# Substitutions in a nanobody against a helix-turn-helix regulator

A leucine on one helix of the target lies where two loops of the starting nanobody, CDR2 and CDR3, meet. The target is a helix-turn-helix transcriptional regulator from Bacillales. All structures and binding effects here are computed predictions, and experiments might show otherwise.

Target sequence: MIKRSRDALDELYTPSDEEEEREPLRIVLKIGEVLKTRGMTQKELAELTGIRPSAISVLARGYIERLNLDHVERIANALNIEDINELISLEPESEAQQYSR

Starting nanobody: EVQLVESGGGLVQPGGSLRLSCAASGRIFSNYFMAWFRQAPGQEREFVAGIIIRLGLTLYADSVRGRFTNSRDNSKNTLYLQMNSLRAEDTAVYYCAAVDSSDLSLSIRADYFDYWGQGTLVTVSS

Predicted structure:
């Protein structure tokens, strides 16, 4: 993939007045919502999964340039999420921003 | 090395259905990200649907969610795209694509995929 960083990606998103085309889709990981619902901290999740806390923090912010699928599998297992599609979704860019707040 | 061959494209009326097939040769496996892209004239290729079997992951662009269904026949190494409720806007060349995701980043950008088929044309027109 690109060697570039998410910094370059972040700076690309200036909406232009565009009729009728679909917004770019973004991969969203809904960890923040799940942690809140379960009363769990990011530190606790890191301990359960063996994933570094810094990686958990990045995943919880939503927009992800490269998603580590081993991390996703560990998180789903630790949280007893049987349907991984409840954890990962594709969202139009404007809706994806609500997960990175 | 992987080769992908699409089939099943054709002419169909609005509201109709069509099933695309992507036959893969070589080893394709449960940790590959397999996807369908489509390209209408004058447009860039856009992601339509994708699947990773090992994770049970299925992803759909919002424009096709509820109308298109990805599935796989494990015994035949074939990916299917069932397309229902077709619209004129679905007219495009549909491409099957794959990338080994075992070391993985997951991305829906076309330049992230290593293997591509030749494409199959779907025309939705009365």
């Amino acid at each position: 993939m690109i060697k570039r960083s998410r910094d370059a990606l972040d700076e690309l998103y200036t909406p232009s007045d565009e009729e009728e085309e679909r917004e770019p889709l973004r991969i969203v990981l809904k960890i923040g919502e799940v942690l809140k619902t379960r009363g769990m901290t990011q530190k606790e999740l890191a301990e359960l999964t063996g994933i570094r806390p810094s990686a958990i923090s990045v995943l919880a912010r939503g927009y992800i340039e490269r998603l580590n699928l081993d991390h996703v599998e560990r998180i789903a297992n630790a949280l007893n999420i049987e349907d991984i599609n409840e954890l990962i979704s594709l969202e139009p860019e404007s809706e994806a921003q609500q997960y990175s707040r | 090395e992987v080769q992908l061959v699409e089939s099943g494209g054709g002419l169909v009326q609005p509201g109709g259905s069509l099933r695309l097939s992507c036959a893969a040769s070589g080893r394709i496996f449960s940790n590959y990200f397999m996807a369908w892209f489509r390209q209408a004239p004058g447009q860039e290729r856009e992601f339509v649907a994708g699947i990773i079997i090992r994770l049970g992951l299925t992803l759909y662009a919002d424009s096709v969610r509820g109308r298109f269904t990805n599935s796989r026949d494990n015994s035949k190494n074939t990916l299917y795209l069932q397309m229902n409720s077709l619209r004129a806007e679905d007219t495009a060349v549909y491409y099957c694509a794959a990338v080994d995701s075992s070391d993985l980043s997951l991305s829906i950008r076309a330049d992230y995929f290593d293997y591509w088929g030749q494409g199959t044309l779907v025309t939705v027109s009365s």

Numbering runs sequentially along each chain, not by an antibody scheme. The leucine is target L69, part of a hydrophobic surface with L25, I27, L67, I84, I88 and L90, bordered by polar R66, E73 and N85. Each design is built on and compared with the current lead, initially the starting nanobody.

## Design 1: L104N/A110R

L104N/A110R, in CDR3, is predicted to strengthen binding and becomes the current lead. Where L104 rested against target L69, N104 forms a backbone-to-backbone hydrogen bond with it and touches D70. Binder D103 gains a salt bridge to target R66, and binder S107 a hydrogen bond to the backbone of target E65. Position 110 has no lasting contact either way, so asparagine may be helping the loop settle, though the two effects are not separated.

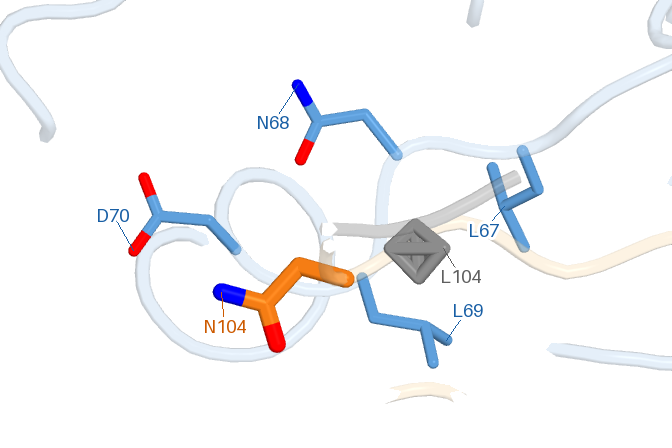
L104N beside target L67, N68, L69 and D70, with the old side chain gray, the new one orange and target residues blue. Throughout, dashed lines are the polar contacts of just the one model drawn; only those that persist from model to model count as bonds in the text.

## Design 2: I52V/Y112E

With I52V/Y112E, predicted binding is unchanged, and the current lead stays. CDR2 position 52 only grazes target L69 with either side chain. In CDR3, E112 replaces tyrosine's packing against target R66 with a salt bridge, but binder D103 loses its own bridge to that arginine, and N104 and S107 also lose contacts. Gain and losses may cancel.

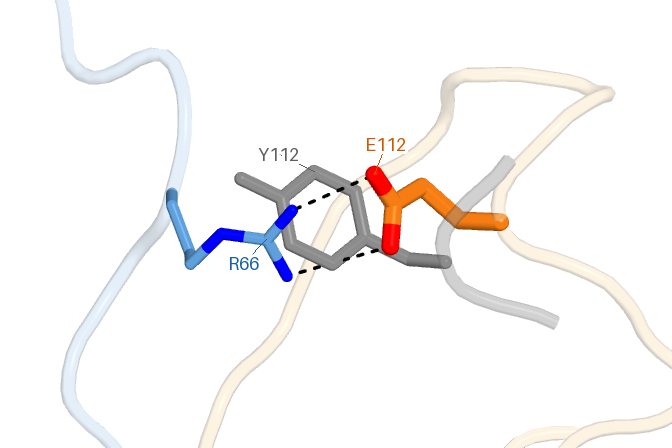
Y112E beside target R66.

## Design 3: T58Q/R109H

T58Q/R109H is predicted to be neutral and is not kept. CDR2 position 58 hydrogen-bonds to target N85 through its backbone, which glutamine does as threonine did. In CDR3, R109 skims target E65, and H109 is similarly peripheral, near R26 and E65. Binder S105 stops packing against target R66, at no evident net cost.

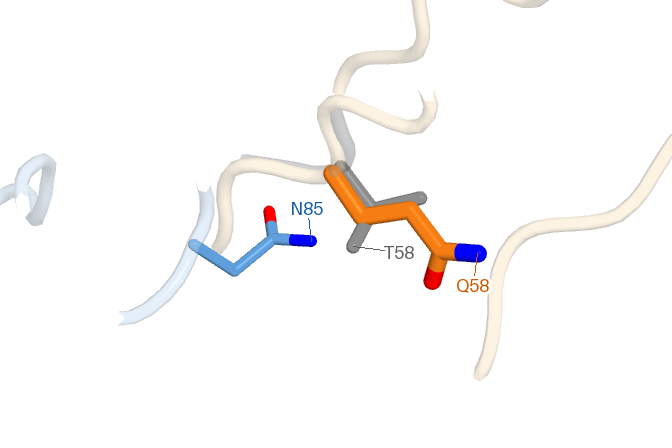
T58Q beside target N85.

## Design 4: G56V/R109V

G56V/R109V is predicted to weaken binding and is dropped. V56 in CDR2 retains glycine's backbone hydrogen bond to target N85, and position 109 still only brushes target E65, so the contacts do not explain the loss. Glycine can adopt backbone angles that strain other residues, and this loop may need that freedom.

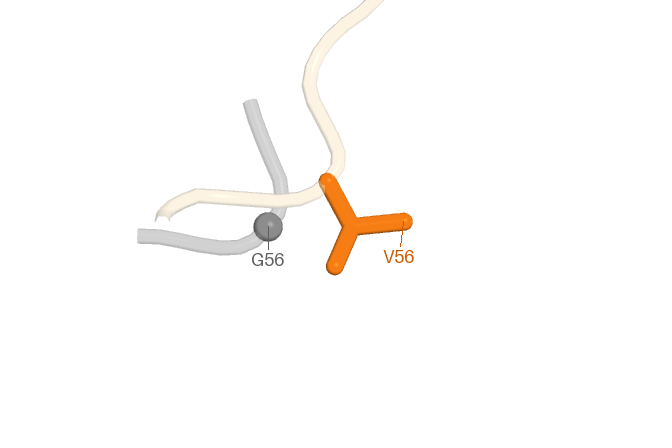
G56V, with no target residue near enough to be drawn.

## Design 5: S101N/L106S

S101N/L106S, in CDR3, is expected to reduce affinity sharply and is discarded. The variant cannot be placed reliably on the target. In the current lead, S101 scarcely reaches target L69, whereas L106 nestles among target I27, L67 and L69 and pairs its backbone with L67. Trading that leucine for a small, polar serine is the likelier cause.

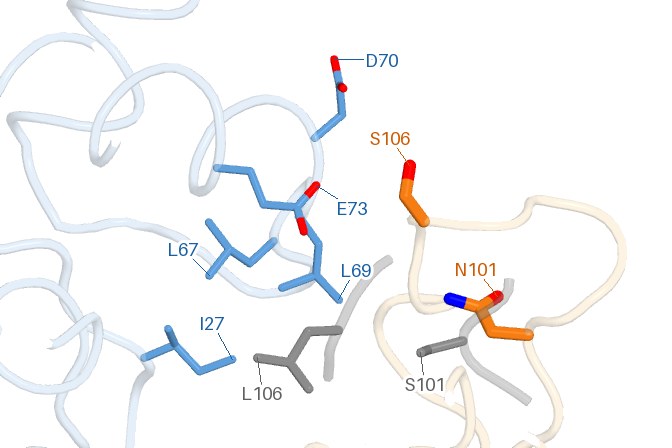
L106S and S101N laid onto the earlier design's pose, with target I27, L67, L69, D70 and E73.

## Design 6: L59S/S107T

L59S/S107T comes out far behind in the prediction and is set aside. No dependable binding arrangement emerges, so only the old contacts offer clues. L59 in CDR2 lies across target I88, S89 and L90, and S107 in CDR3 hydrogen-bonds to the backbone of target E65. Serine at 59 would remove hydrophobic packing, while threonine's extra methyl could crowd position 107.

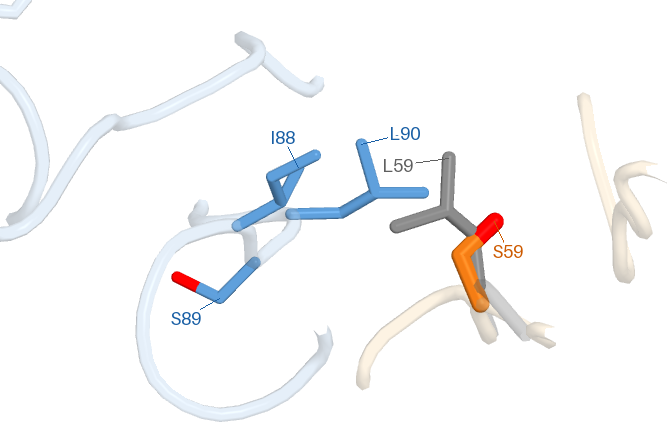
L59S laid onto the earlier design's pose, with target I88, S89 and L90.

## Design 7: D103T/L106K

D103T/L106K is predicted to be strongly deleterious and is not carried forward. The structure of the complex becomes uncertain. Threonine cannot reproduce the salt bridge from binder D103 to target R66, and lysine would bring a charge among target I27, L67 and L69. Burying an unpaired charge is costly, and the result fits a need for a hydrophobic residue at 106.

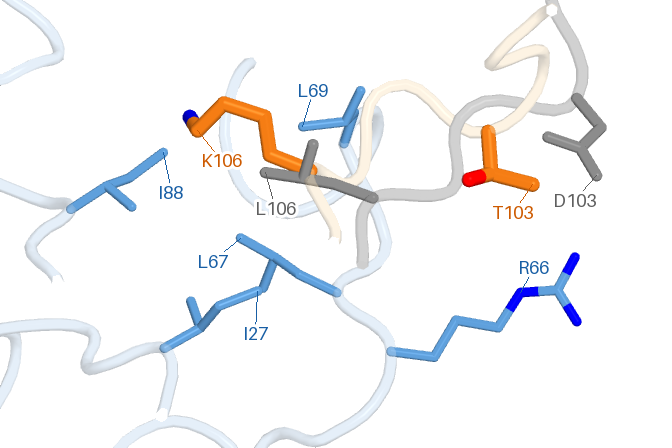
L106K and D103T laid onto the earlier design's pose, with target I27, R66, L67, L69 and I88.

## Design 8: N104S/I108V

With N104S/I108V, predicted binding is greatly reduced, so the current lead stands. Although both CDR3 changes are conservative, no credible complex results. N104 had bonded to the backbone of target L69 and touched D70, while I108 covered target L25, I27 and L90. Shortening both side chains may loosen the loop at two points at once.

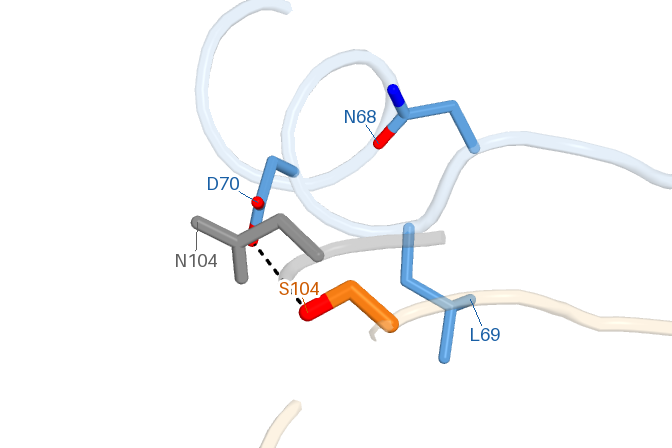
N104S beside target N68, L69 and D70.

## Design 9: L59M/S105G

L59M/S105G is predicted to weaken binding severely and is dropped. The nanobody's placement is again unresolved. Methionine is hydrophobic, but may fit target I88, S89 and L90 less snugly than branched leucine. Glycine removes the side chain of CDR3 residue S105, which contacted target R66 through both packing and a hydrogen bond, and could make the loop too flexible.

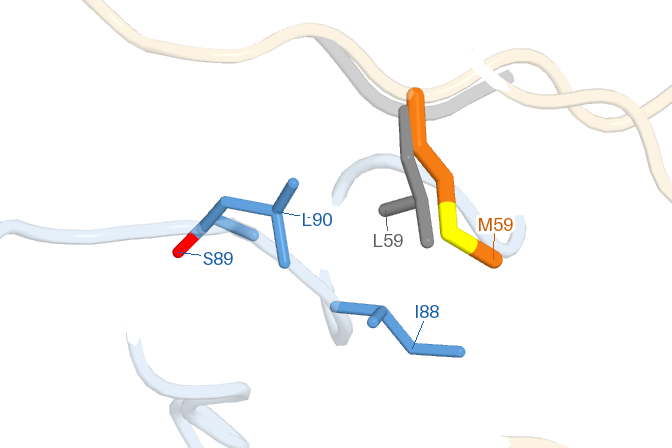
L59M laid onto the earlier design's pose, with target I88, S89 and L90.

## Design 10: T58S/Y112E

T58S/Y112E comes out behind in the prediction and is not kept. The nanobody shifts: positions 56 and 58 lose their backbone hydrogen bonds to target N85, and binder L57 and D62 leave target I88 and P92, respectively. E112 again forms a salt bridge with target R66. Since Y112E was part of a neutral pair earlier, suspicion falls on serine, which may support the CDR2 backbone less well than larger residues.

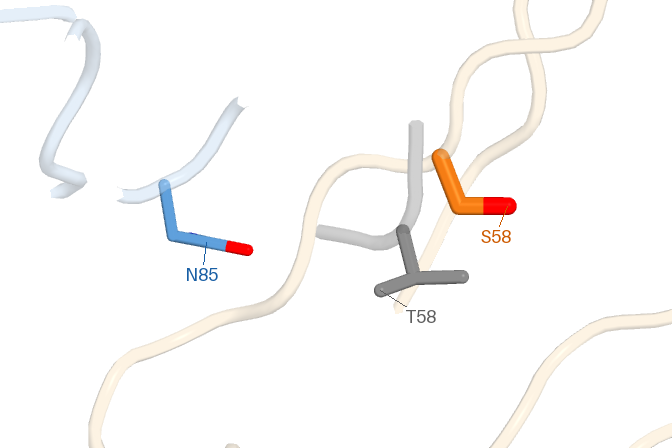
T58S beside target N85.

## Design 11: S101V/S105I

S101V/S105I is expected to enhance affinity, and both substitutions join the current lead. I105 gives up serine's hydrogen bond to target R66 but lies against both R66 and N68, while V101 remains at the fringe of target L69. Framework Q43 gains a hydrogen bond to target R22, and binder D103 and Y112 lose their contacts with R66. Polar residues also offer surfaces for packing, notably arginine's long carbon chain, which may explain why isoleucine suits this spot.

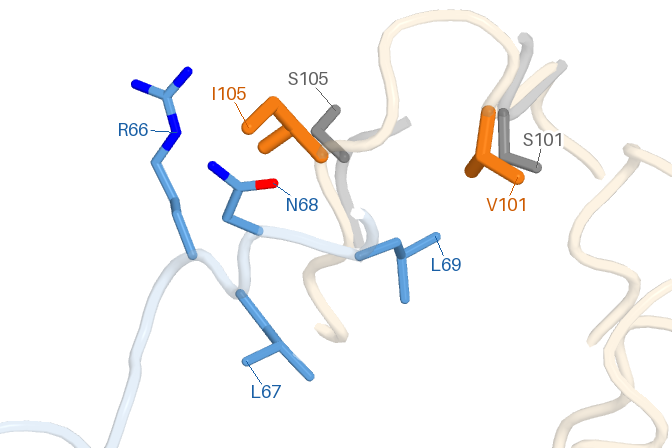
S105I and S101V with target R66, L67, N68 and L69, the old binder laid onto the new pose.

## Design 12: G56A/I108T

G56A/I108T is predicted to be deleterious and is discarded. A56 preserves the backbone bond to target N85. The smaller, more polar T108 holds on to target L90 but loses L25 and I27, and binder L59 slips from target L90 toward S89. Poorer hydrophobic coverage is a plausible cause, though losing glycine may contribute.

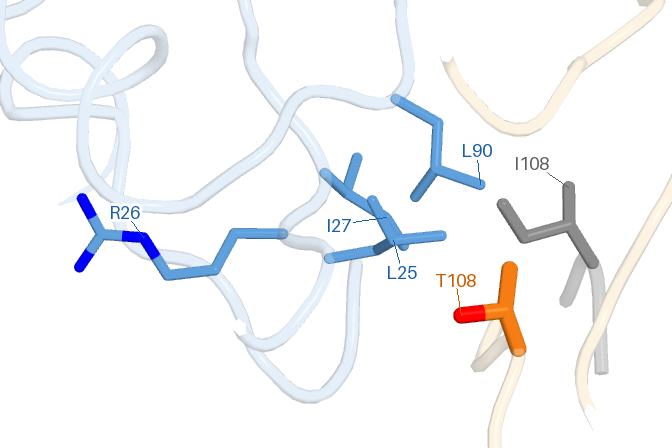
I108T beside target L25, R26, I27 and L90.

## Design 13: T58I/V101T

T58I/V101T leaves predicted binding unchanged, and neither substitution is adopted. In the current lead, T58 has an additional hydrogen bond to target N85; isoleucine loses it but keeps the backbone bond, suggesting that the hydroxyl is dispensable. T101, like valine, only grazes target L69. Binder N104 and I105 lose some packing without a clear penalty.

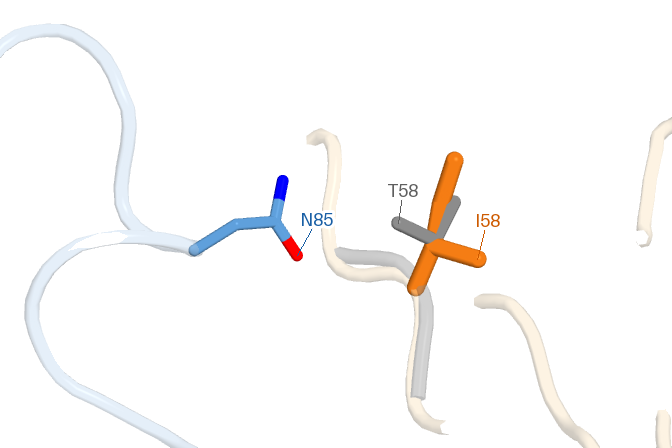
T58I beside target N85.

## Design 14: S30E/N104L

S30E/N104L is expected to reduce affinity greatly and is set aside. No trustworthy complex is obtained. S30 in CDR1 had no stable contact, whereas N104 both touched target L69 and bonded to its backbone, making its loss the more obvious suspect. Yet the starting nanobody had a defined interface with leucine here, so the surrounding substitutions or E30 may also matter.

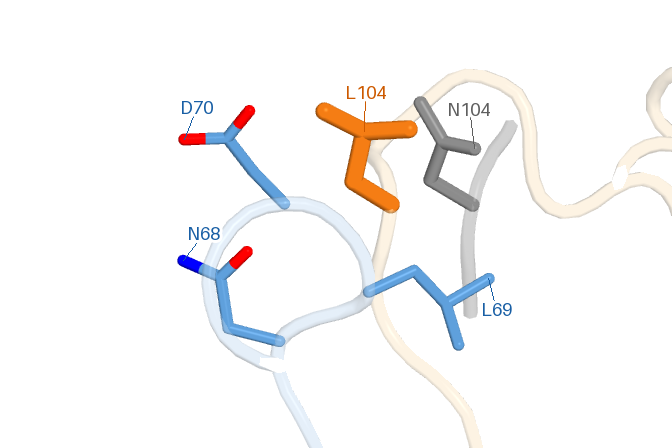
N104L beside target N68, L69 and D70.

## Design 15: S30D/I52L

With S30D/I52L, predicted binding is improved, and this design becomes the current lead. Direct contacts do not explain why: position 30 still makes no lasting contact, and L52 brushes target L69 as isoleucine did. Elsewhere, binder Y112 gains packing and a hydrogen bond with target R66, while binder L106 loses its packing against target L67. An indirect adjustment of the loops is possible.

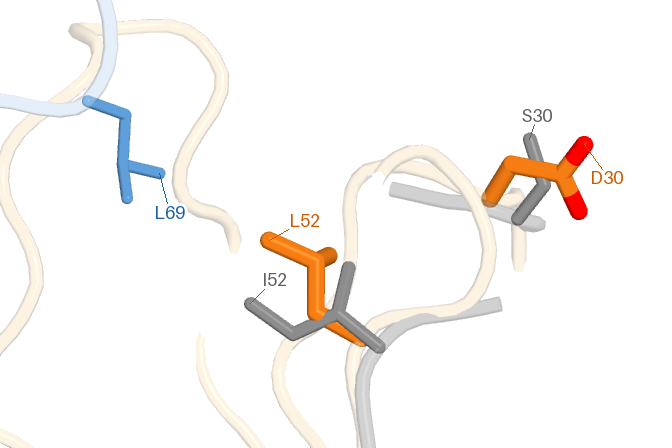
I52L and S30D, with target L69.

## Design 16: L52Y/L57T

L52Y/L57T, in CDR2, falls far behind in the prediction and is dropped. Its position on the target cannot be established. L57 had rested on target I84 and I88, a hydrophobic pair that threonine would probably cover poorly. A bulky tyrosine at 52 might also crowd the space near target L69.

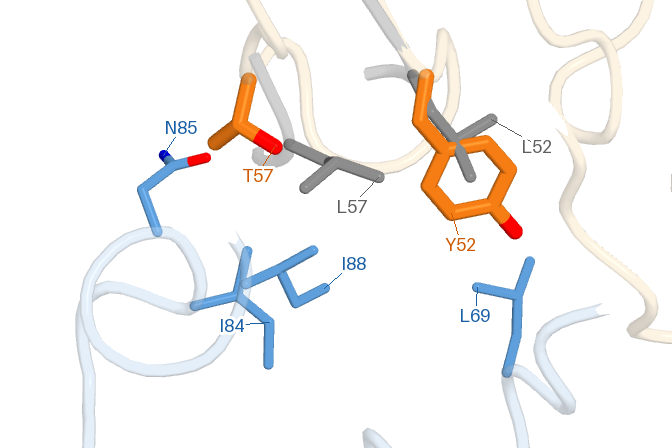
L57T and L52Y laid onto the earlier design's pose, with target L69, I84, N85 and I88.

## Design 17: G56P/I108L

G56P/I108L is predicted to weaken binding, leaving the current lead in place. Proline, which is rigid and lacks a backbone NH, loses the bond to target N85 and merely skims I84. L108 reaches target I27 and L90 but no longer L25, suggesting that shape matters alongside hydrophobicity. Binder L55, D62 and R65 also lose contacts, and either substitution could be responsible.

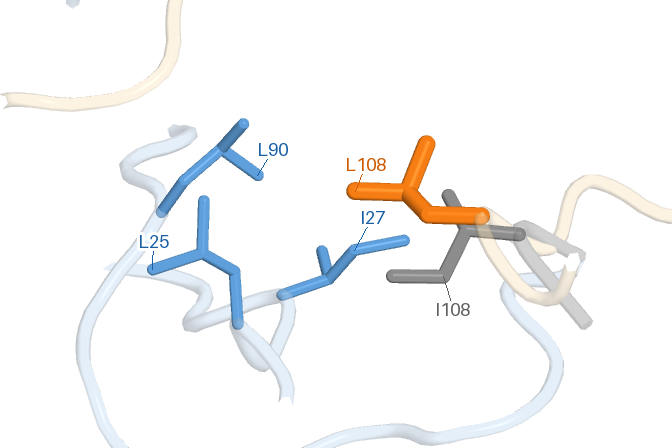
I108L beside target L25, I27 and L90.

## The final design: S30D/I52L/S101V/L104N/S105I/A110R

Design 15 is the best overall and includes the substitutions from designs 1 and 11. Its predicted binding is far better than that of the starting nanobody, and its interface is modelled with moderate confidence.

Final sequence: EVQLVESGGGLVQPGGSLRLSCAASGRIFDNYFMAWFRQAPGQEREFVAGILIRLGLTLYADSVRGRFTNSRDNSKNTLYLQMNSLRAEDTAVYYCAAVDVSDNILSIRRDYFDYWGQGTLVTVSS

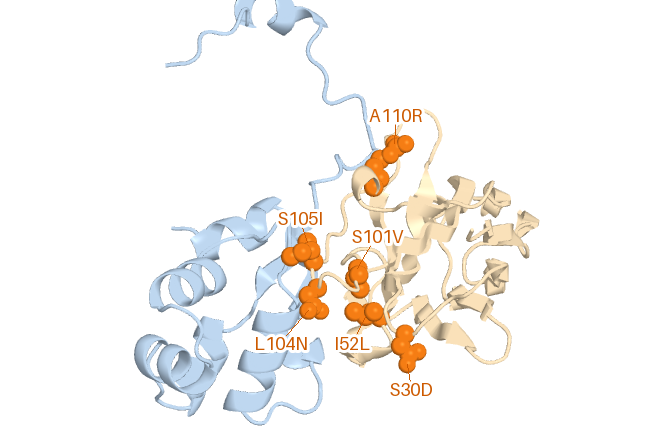
The whole final complex, with the target pale blue, the binder pale orange and side chains that differ from the start as orange spheres.

## What this target wants from a binder

The predictions favor hydrophobic packing framed by backbone hydrogen bonds. Because substitutions came in pairs, preferences at single positions remain inferences.

In CDR3, they favor asparagine at 104 and leucine at 106, whose backbones pair with target L69 and L67, respectively. Isoleucine suits 105, against target R66 and N68, and also 108, where it spans target L25, I27 and L90. Binder S107 and Y112 add hydrogen bonds to target E65 and R66.

In CDR2, they favor leucines at 57 and 59 over target I84, I88 and L90, and glycine at 56 beside target N85. Position 58 accepts threonine, glutamine or isoleucine, all of which keep the backbone bond to N85. Binder R54 forms a salt bridge with target E73, binder L55 covers target L69, and framework F47 and R65 engage target L90, though none of these was varied.

The predictions disfavor small polar or charged residues at binder positions 57, 59, 106 and 108, any tested replacement of G56, and serine at 58. Even conservative changes at 59 and 108 appear only in designs with weaker predicted binding, and a new salt bridge from position 112 to target R66 brings no evident predicted gain.